The starting design is a 123-residue nanobody that sits against a largely helical surface of an excisionase from Providencia, using its framework as well as all three complementarity-determining regions (CDRs). Every structure and binding outcome described here comes from a structure prediction model, and none has been measured.

The target sequence is: MKTVWIDEKSFLEMAQIGWIDYNNARLDDNKLLGIELPPRKKFPNHTYLKMTLADVTRFINDYNEAKKNQHD

The starting nanobody is: QVQLVESGGGLVQAGGSLRLSCAASGRTSILNLFGWFRQAPGKERESVAAIIASTGSTHYADSVKGRFTISRDNSKNTVYLQMNSLKPEDTAVYYCAAIFRSSSPGGPAYVYWGQGTQVTVSS

The two are predicted to dock like this:
């Protein structure tokens, strides 16, 4: 693997995103608060889908910025 | 407010070793992950190693597997990168990264970056 890969469980814990909201977004437009979720890849001999650490860190930064712009 | 400070970079001959350290200062957040990234001149920053705090599991890019080892000192919020069998293509600025989360359910998570430490491997 050319880079570091992180599984979905670790991603959701790090980003503090619930499974329900995540799964709904993946089934809909692949976005949370307008921010594209990290691309996933299935690896041979692995049960779980993975995302690059670079994409995860970028998503977390963008998602937090989008949360600040909410009118709550 | 977490600050990450890298140390341990320098100039080394090919085949040599270096140990990088990254100390996180600041409190009140829960650690999710430490990672090491690197950026060579004219290239994009790439991740090379990560350690997940909840499980202790380690992850590596193929280019460094078997040569680099990430580890952490749980008592100090410090992460290390042991770099062995260094090659000229390992020459880069190495950045420590950390992800911390709020203790509140559904609260924010934050990514922090160090300022980088230069590693130069001469042939």
């Amino acid at each position: 693997m050319k880079t570091v890969w992180i599984d979905e469980k670790s991603f959701l814990e790090m980003a503090q995103i619930g499974w329900i909201d995540y799964n709904n977004a993946r089934l809909d437009d692949n976005k949370l608060l307008g921010i594209e979720l990290p691309p996933r890849k299935k690896f041979p001999n692995h049960t779980y889908l993975k995302m690059t650490l670079a994409d995860v860190t970028r998503f977390i930064n963008d998602y937090n910025e989008a949360k600040k712009n909410q009118h709550d | 407010q977490v600050q990450l400070v890298e140390s341990g970079g320098g100039l080394v001959q090919a085949g040599g070793s270096l140990r990088l350290s990254c100390a996180a200062s600041g409190r009140t957040s829960i650690l999710n992950l430490f990672g090491w990234f690197r950026q060579a001149p004219g290239k994009e920053r790439e991740s090379v190693a990560a350690i997940i705090a909840s499980t202790g599991s380690t992850h590596y890019a193929d280019s460094v597997k078997g040569r680099f080892t990430i580890s952490r000192d749980n008592s100090k919020n410090t992460v290390y990168l042991q770099m062995n069998s260094l090659k000229p293509e390992d020459t880069a600025v190495y950045y420590c990264a950390a992800i911390f989360r709020s203790s509140s359910p559904g609260g924010p998570a934050y990514v922090y970056w160090g300022q980088g430490t230069q590693v130069t491997v001469s042939s």

Numbering is sequential along each chain and follows no antibody scheme. In the framework, Phe37 rests on target Leu53 and Ala54, while Ser47 hydrogen-bonds to target Thr3 and the Val4 backbone. Asn32 and Leu33 of CDR1 join Ile99 of CDR3 around target Met14, and Ser54 of CDR2 hydrogen-bonds to target Glu13. CDR3 also covers target Ala15, Gln16, Thr57 and Ile60. Each mutant is made from, and compared with, the best design so far, called the parent sequence.

The first mutant, p.Asn32Thr/p.Ile99Leu/p.Ser104Glu/p.Tyr110Asn, ranks far lower than the starting design. In the parent, Asn32 hydrogen-bonds to the backbone of target Met14, and Ile99 lies against target Met14 and Ile60. Reshaping both side chains may spoil that fit, but the mutant has no reliable pose to inspect.

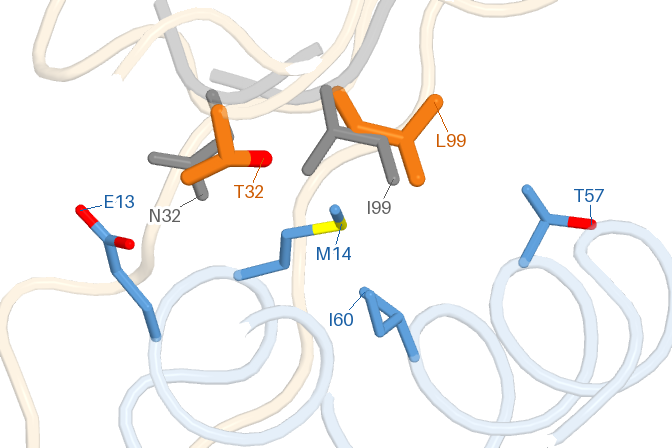
p.Ile99Leu/p.Asn32Thr is overlaid on the parent pose near target Met14 and Ile60, with old side chains gray, new ones orange and target residues blue. These views use one predicted model apiece and draw its polar contacts as dashes; some don't hold up in repeat predictions, and the text doesn't count them.

With p.Leu33Phe/p.Ala50Ser/p.Gly107Tyr/p.Pro108Leu, predicted binding is greatly reduced, and the nanobody cannot be placed with confidence. Leu33 normally bridges target Met14 and Leu53. A rigid phenyl ring may fit that hydrophobic space poorly, although the other substitutions could contribute.

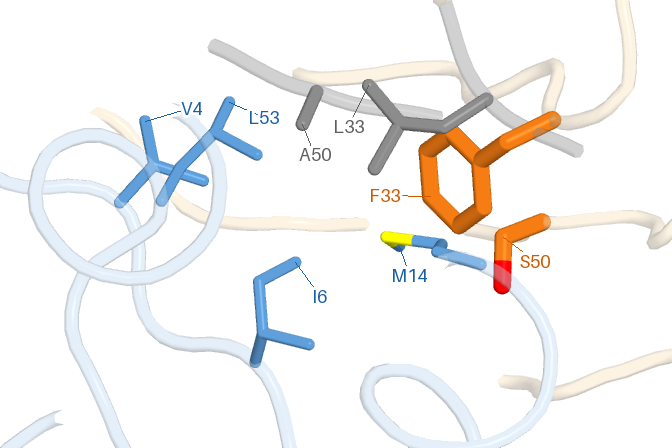
p.Leu33Phe/p.Ala50Ser is shown with target Val4, Ile6, Met14 and Leu53.

The CDR2 mutant p.Ala50Asp/p.Ser54Arg comes out far behind, with no dependable binding geometry. Ala50 lies at the edge of target Val4 and Leu53, where a carboxylate would probably shed water without finding a compensating charge. Arginine also replaces the small hydrogen-bond partner of target Glu13.

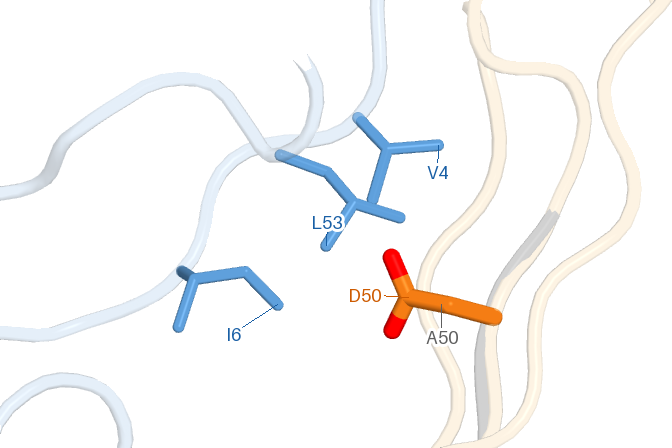
p.Ala50Asp is overlaid on the parent pose beside target Val4, Ile6 and Leu53.

In CDR3, p.Ser102His/p.Ala109Lys gives a large predicted loss. The parent's Ser102 only grazes target Gln16, whereas Ala109 sits against target Ala15. A long, charged lysine may not fit where a methyl group does, but the modelled complex is too uncertain to confirm this.

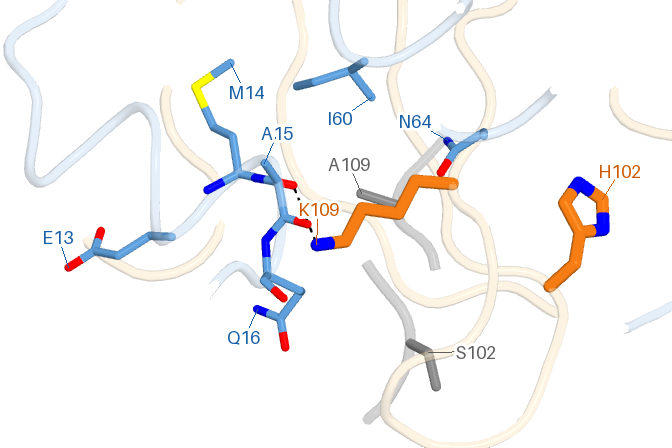
p.Ala109Lys/p.Ser102His appears with target Met14, Ala15, Gln16 and Ile60.

The CDR1 mutant p.Asn32Gln/p.Leu33Tyr ranks much lower and lacks a convincing pose. Both original residues touch target Met14, and both replacements are larger. Crowding is a plausible cause, and tyrosine would also bring a polar hydroxyl to a hydrophobic patch.

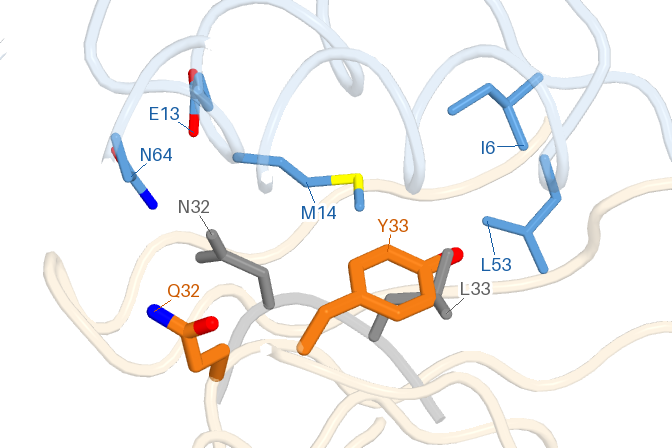
p.Leu33Tyr/p.Asn32Gln is drawn near target Ile6, Glu13, Met14 and Leu53.

For p.Ile99Val/p.Gly107Leu, predicted binding is sharply reduced and the placement becomes uncertain. Valine shortens the side chain that meets target Met14 and Ile60, while leucine restricts a glycine backbone that hydrogen-bonds to target Gln16. Either change could be responsible.

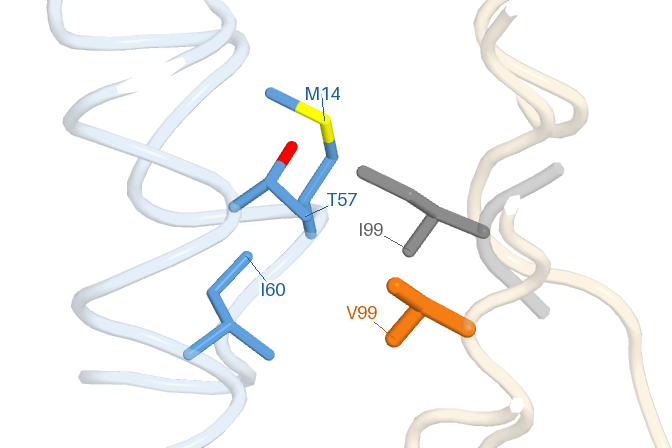
p.Ile99Val is shown with target Met14, Thr57 and Ile60.

The mutant p.Ala109Glu/p.Tyr110Trp falls far behind in the prediction, and no trustworthy complex emerges. Tyr110 only brushes target Asn64, so the charge and bulk introduced where Ala109 meets target Ala15 seem the likelier difficulty, though tryptophan cannot be excluded.

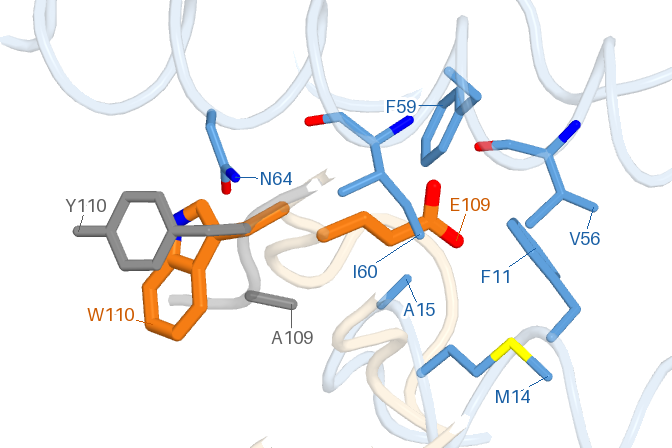
p.Ala109Glu/p.Tyr110Trp is overlaid on the parent pose near target Ala15, Ile60 and Asn64.

The mutant p.Asn32Gly/p.Ser54Phe/p.Gly106Asp/p.Pro108Gly ranks higher and becomes the parent sequence. Gly32 gives up the hydrogen bond to target Met14. Phe54 trades serine's hydrogen bond for packing against target Glu13 and Met14, and binder Arg101 now reaches that methionine too. The backbones of Asp106 and Gly108 bond to target Lys67 and Gln16, respectively, while Gly107 loses its bond to Gln16. Broader packing and a rearranged CDR3 may together explain the gain, but no substitution can be credited alone.

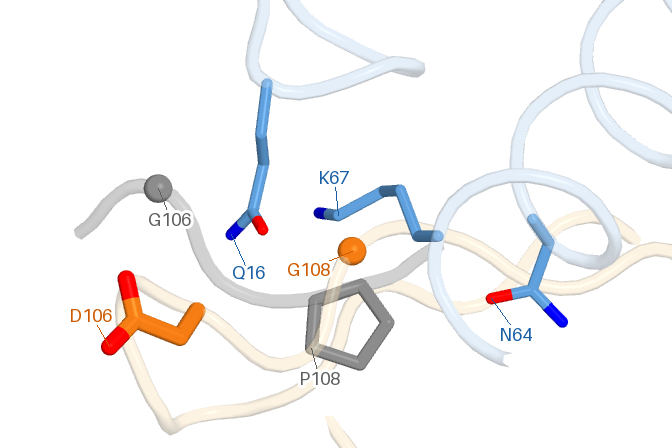
p.Pro108Gly/p.Gly106Asp appears beside target Gln16, Asn64 and Lys67.

On this background, p.Ile52Ala/p.Tyr110Ile produces a large predicted loss and no reliable pose. Ile52 makes only slight contact with target Ile6 and Ser10, as does Tyr110 with target Ile60, Asn64 and Lys68. Such marginal contacts do not explain the size of the effect.

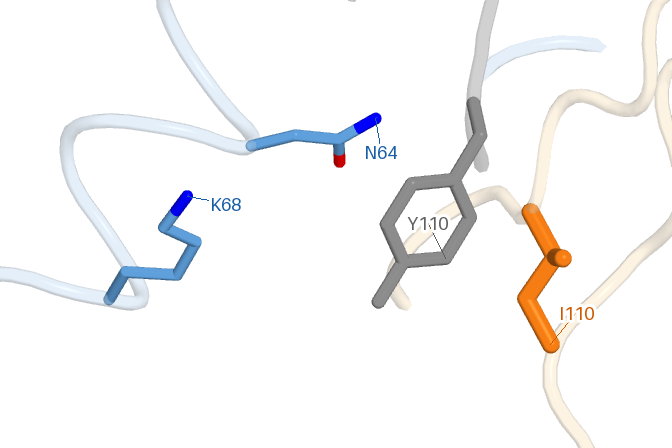
p.Tyr110Ile is shown with target Asn64 and Lys68.

With p.Gly108Thr/p.Tyr110Phe, predicted binding is essentially unchanged, and the parent is retained. Thr108 exchanges a backbone hydrogen bond to target Gln16 for packing against target Asn64 and Lys67, and Phe110 settles against that asparagine. The added packing may roughly offset the lost bond.

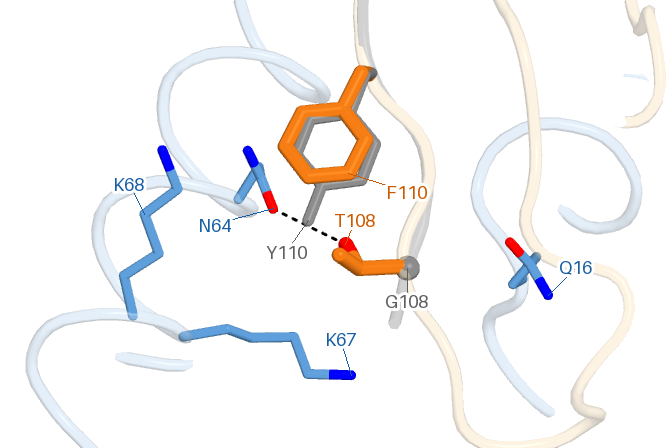
p.Gly108Thr/p.Tyr110Phe is drawn with target Gln16, Asn64, Lys67 and Lys68.

The mutant p.Ala50Ile/p.Ser102Asn/p.Ala109Gly/p.Tyr110Phe ranks far lower, and its position on the target is unresolved. Phe110 is tolerated in the preceding mutant, which points to the other substitutions. Isoleucine may crowd target Val4 and Leu53, or another glycine may make CDR3 too flexible.

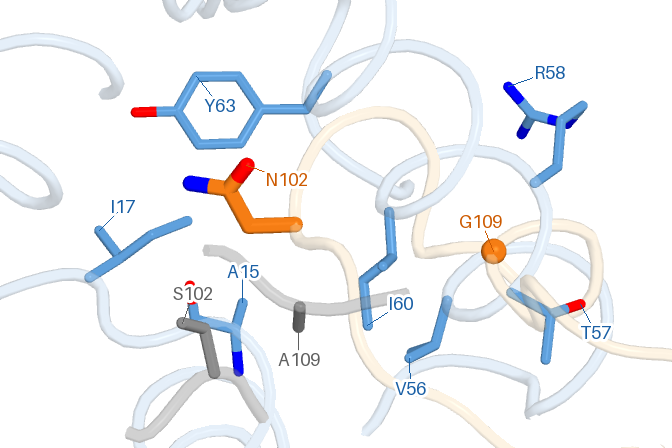
p.Ala109Gly/p.Ser102Asn is overlaid on the parent pose near target Ala15, Thr57 and Ile60.

The pair p.Gly32Glu/p.Pro105Gln comes out behind. Glu32 presses on target Met14 more than glycine does, and binder His59 gains contact with target Ile6, while Gln105 has no lasting partner. However, Ile99 loses its packing against target Met14 and Ile60, and Arg101 also leaves Met14. The new CDR1 contact seems to come at the expense of more useful ones.

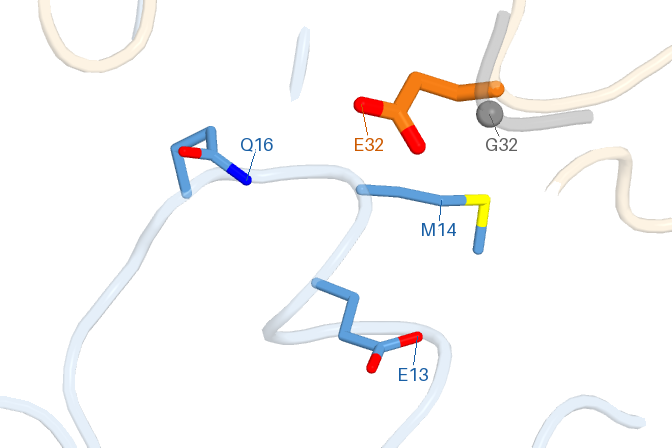
p.Gly32Glu is shown beside target Glu13, Met14 and Gln16.

For p.Gly107Tyr/p.Tyr110Thr, predicted binding is improved, and both substitutions are carried forward. Neither position has much target contact before or after. Instead, the backbone bond to target Gln16 passes from Gly108 to Ala109, the Asp106 backbone bonds to target His71, and binder His59 meets target Ile6. The benefit is probably indirect, through the shape of the loop.

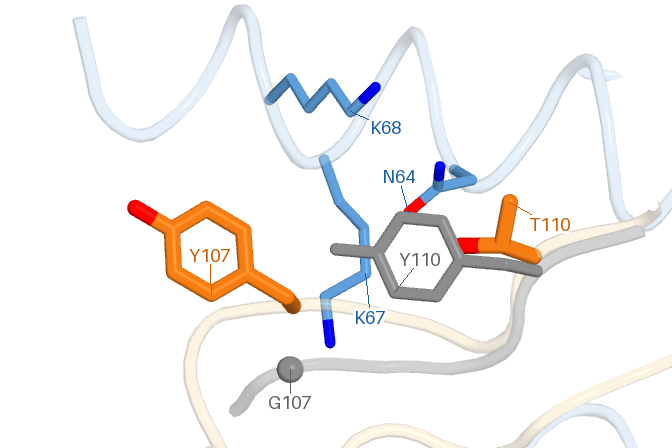
p.Gly107Tyr/p.Tyr110Thr appears with target Asn64, Lys67 and Lys68.

The mutant p.Tyr107His/p.Gly108Ile ranks lower than this new parent. His107 hydrogen-bonds to target Gln16 and Lys67, but Ile108 replaces a backbone bond to target Asn64 with packing. Ala109 loses its bond to target Gln16, and Asp106 shifts from target His71 to Lys67. The new contacts apparently do not repay the disturbance to the loop backbone.

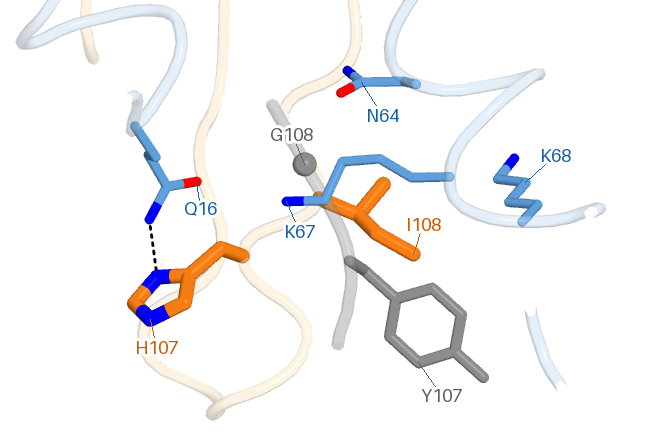
p.Gly108Ile/p.Tyr107His is drawn near target Gln16, Asn64 and Lys67.

Introducing p.Leu33Thr/p.Tyr107Gln causes a large predicted loss. Thr33 still meets target Met14 but no longer packs against target Leu53, and Gln107 remains peripheral. Phe54 loses its packing with target Ser10, Glu13 and Met14, although CDR3 gains contact with target Ala15 and Asn61. This suggests that leucine both spans the hydrophobic patch and helps to seat CDR2.

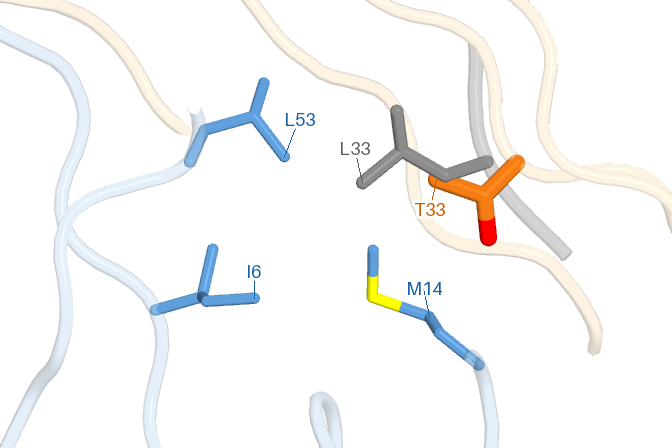
p.Leu33Thr is shown with target Ile6, Met14 and Leu53.

With p.Asp106Arg/p.Gly108Ala/p.Ala109Glu/p.Thr110Asp, predicted binding is greatly reduced. Asp110 forms a salt bridge with target Lys68 and a hydrogen bond to Asn64, but Arg106 loses hold of target His71. The backbone at 109 switches from target Gln16 to Asn64, and binder His59 and Arg101 release target Ile6 and Met14. A well-matched charge pair seems insufficient to cover these losses.

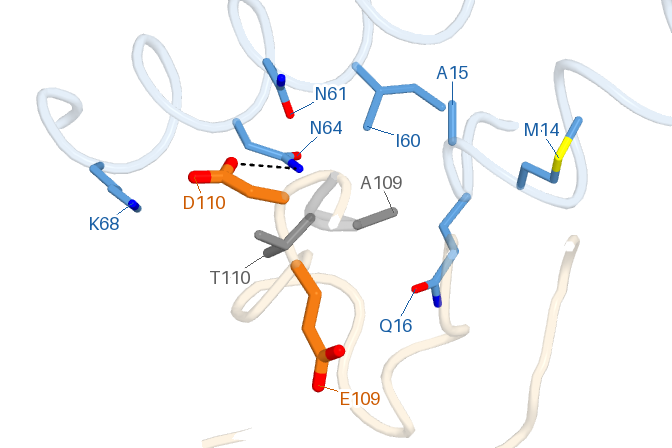
p.Ala109Glu/p.Thr110Asp appears near target Ala15, Gln16, Asn64 and Lys68.

The mutant p.Ile30Ser/p.Ser102Asn comes out ahead and becomes the parent sequence. Asn102 keeps the backbone bond to target Gln16 and adds a hydrogen bond to target Asn64, plausibly because its amide reaches farther than serine's hydroxyl. Gly108 regains target Gln16 in place of Ala109, and Asp106 loses its bond to target His71. Residue 30 has no persistent target contact in either form, though it may contribute indirectly.

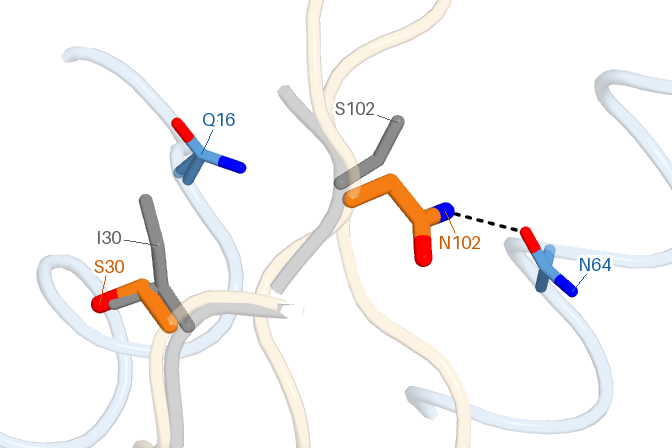
p.Ser102Asn/p.Ile30Ser is shown with target Gln16 and Asn64.

The mutant p.Phe54Tyr/p.Gly108Asp ranks far lower and cannot be confidently positioned. In the parent, Phe54 lies against target Ser10 and Glu13, and the Gly108 backbone bonds to target Gln16. The added hydroxyl may fit poorly, or aspartate may disfavor the loop conformation that glycine allows.

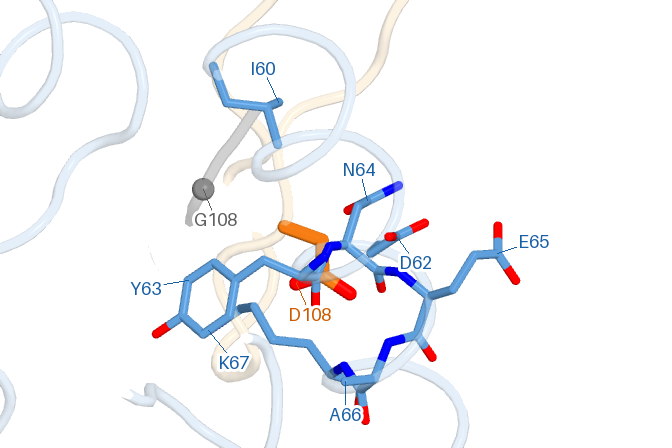
p.Gly108Asp is overlaid on the parent pose near target Tyr63, Asn64 and Lys67.

The best design overall is therefore p.Ile30Ser/p.Asn32Gly/p.Ser54Phe/p.Ser102Asn/p.Gly106Asp/p.Gly107Tyr/p.Pro108Gly/p.Tyr110Thr, which ranks far higher than the start and has a confidently predicted interface.

Its sequence is: QVQLVESGGGLVQAGGSLRLSCAASGRTSSLGLFGWFRQAPGKERESVAAIIAFTGSTHYADSVKGRFTISRDNSKNTVYLQMNSLKPEDTAVYYCAAIFRNSSPDYGATVYWGQGTQVTVSS

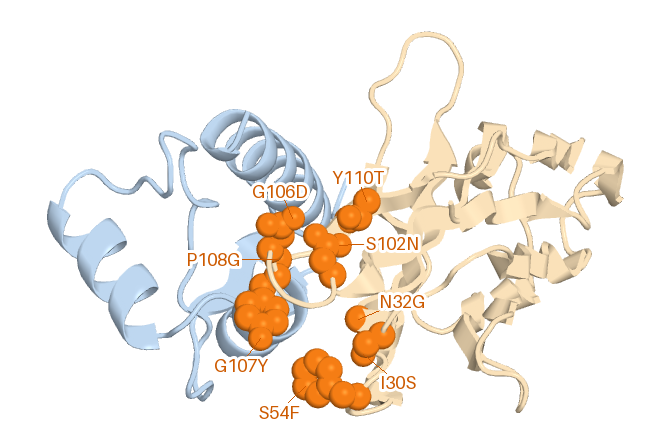
The final complex is shown with the target pale blue, the nanobody pale orange and side chains that differ from the start as orange spheres.

Against this target, the predictions favor a closely fitted hydrophobic center, with Leu33 spanning target Met14 and Leu53, Ile99 on target Met14 and Ile60, and Val111 on target Thr57 and Ile60. Framework Phe37 and Ser47, never varied here, extend the interface over target Leu53, Thr3 and Val4. Phenylalanine at binder position 54 covers target Ser10 and Glu13, accompanied by glycine at 32. The polar edge formed by target Gln16, Asn64 and Lys67 favors hydrogen bonds from Arg101, Asn102 and the CDR3 backbone at 106 and 108, with Tyr107 resting on the glutamine. Glycine suits 108, although threonine is tolerated alongside Phe110.

The predictions disfavor mutants that reshape Leu33 or Ile99, or that replace the small alanines at 50 and 109, and they do not reward peripheral contacts gained at the cost of packing around target Met14. These preferences are inferred from combined substitutions. Tyr107 and Asn102 each occur in a mutant with a large predicted loss as well as in the best design, so a poor combination need not rule out each of its parts.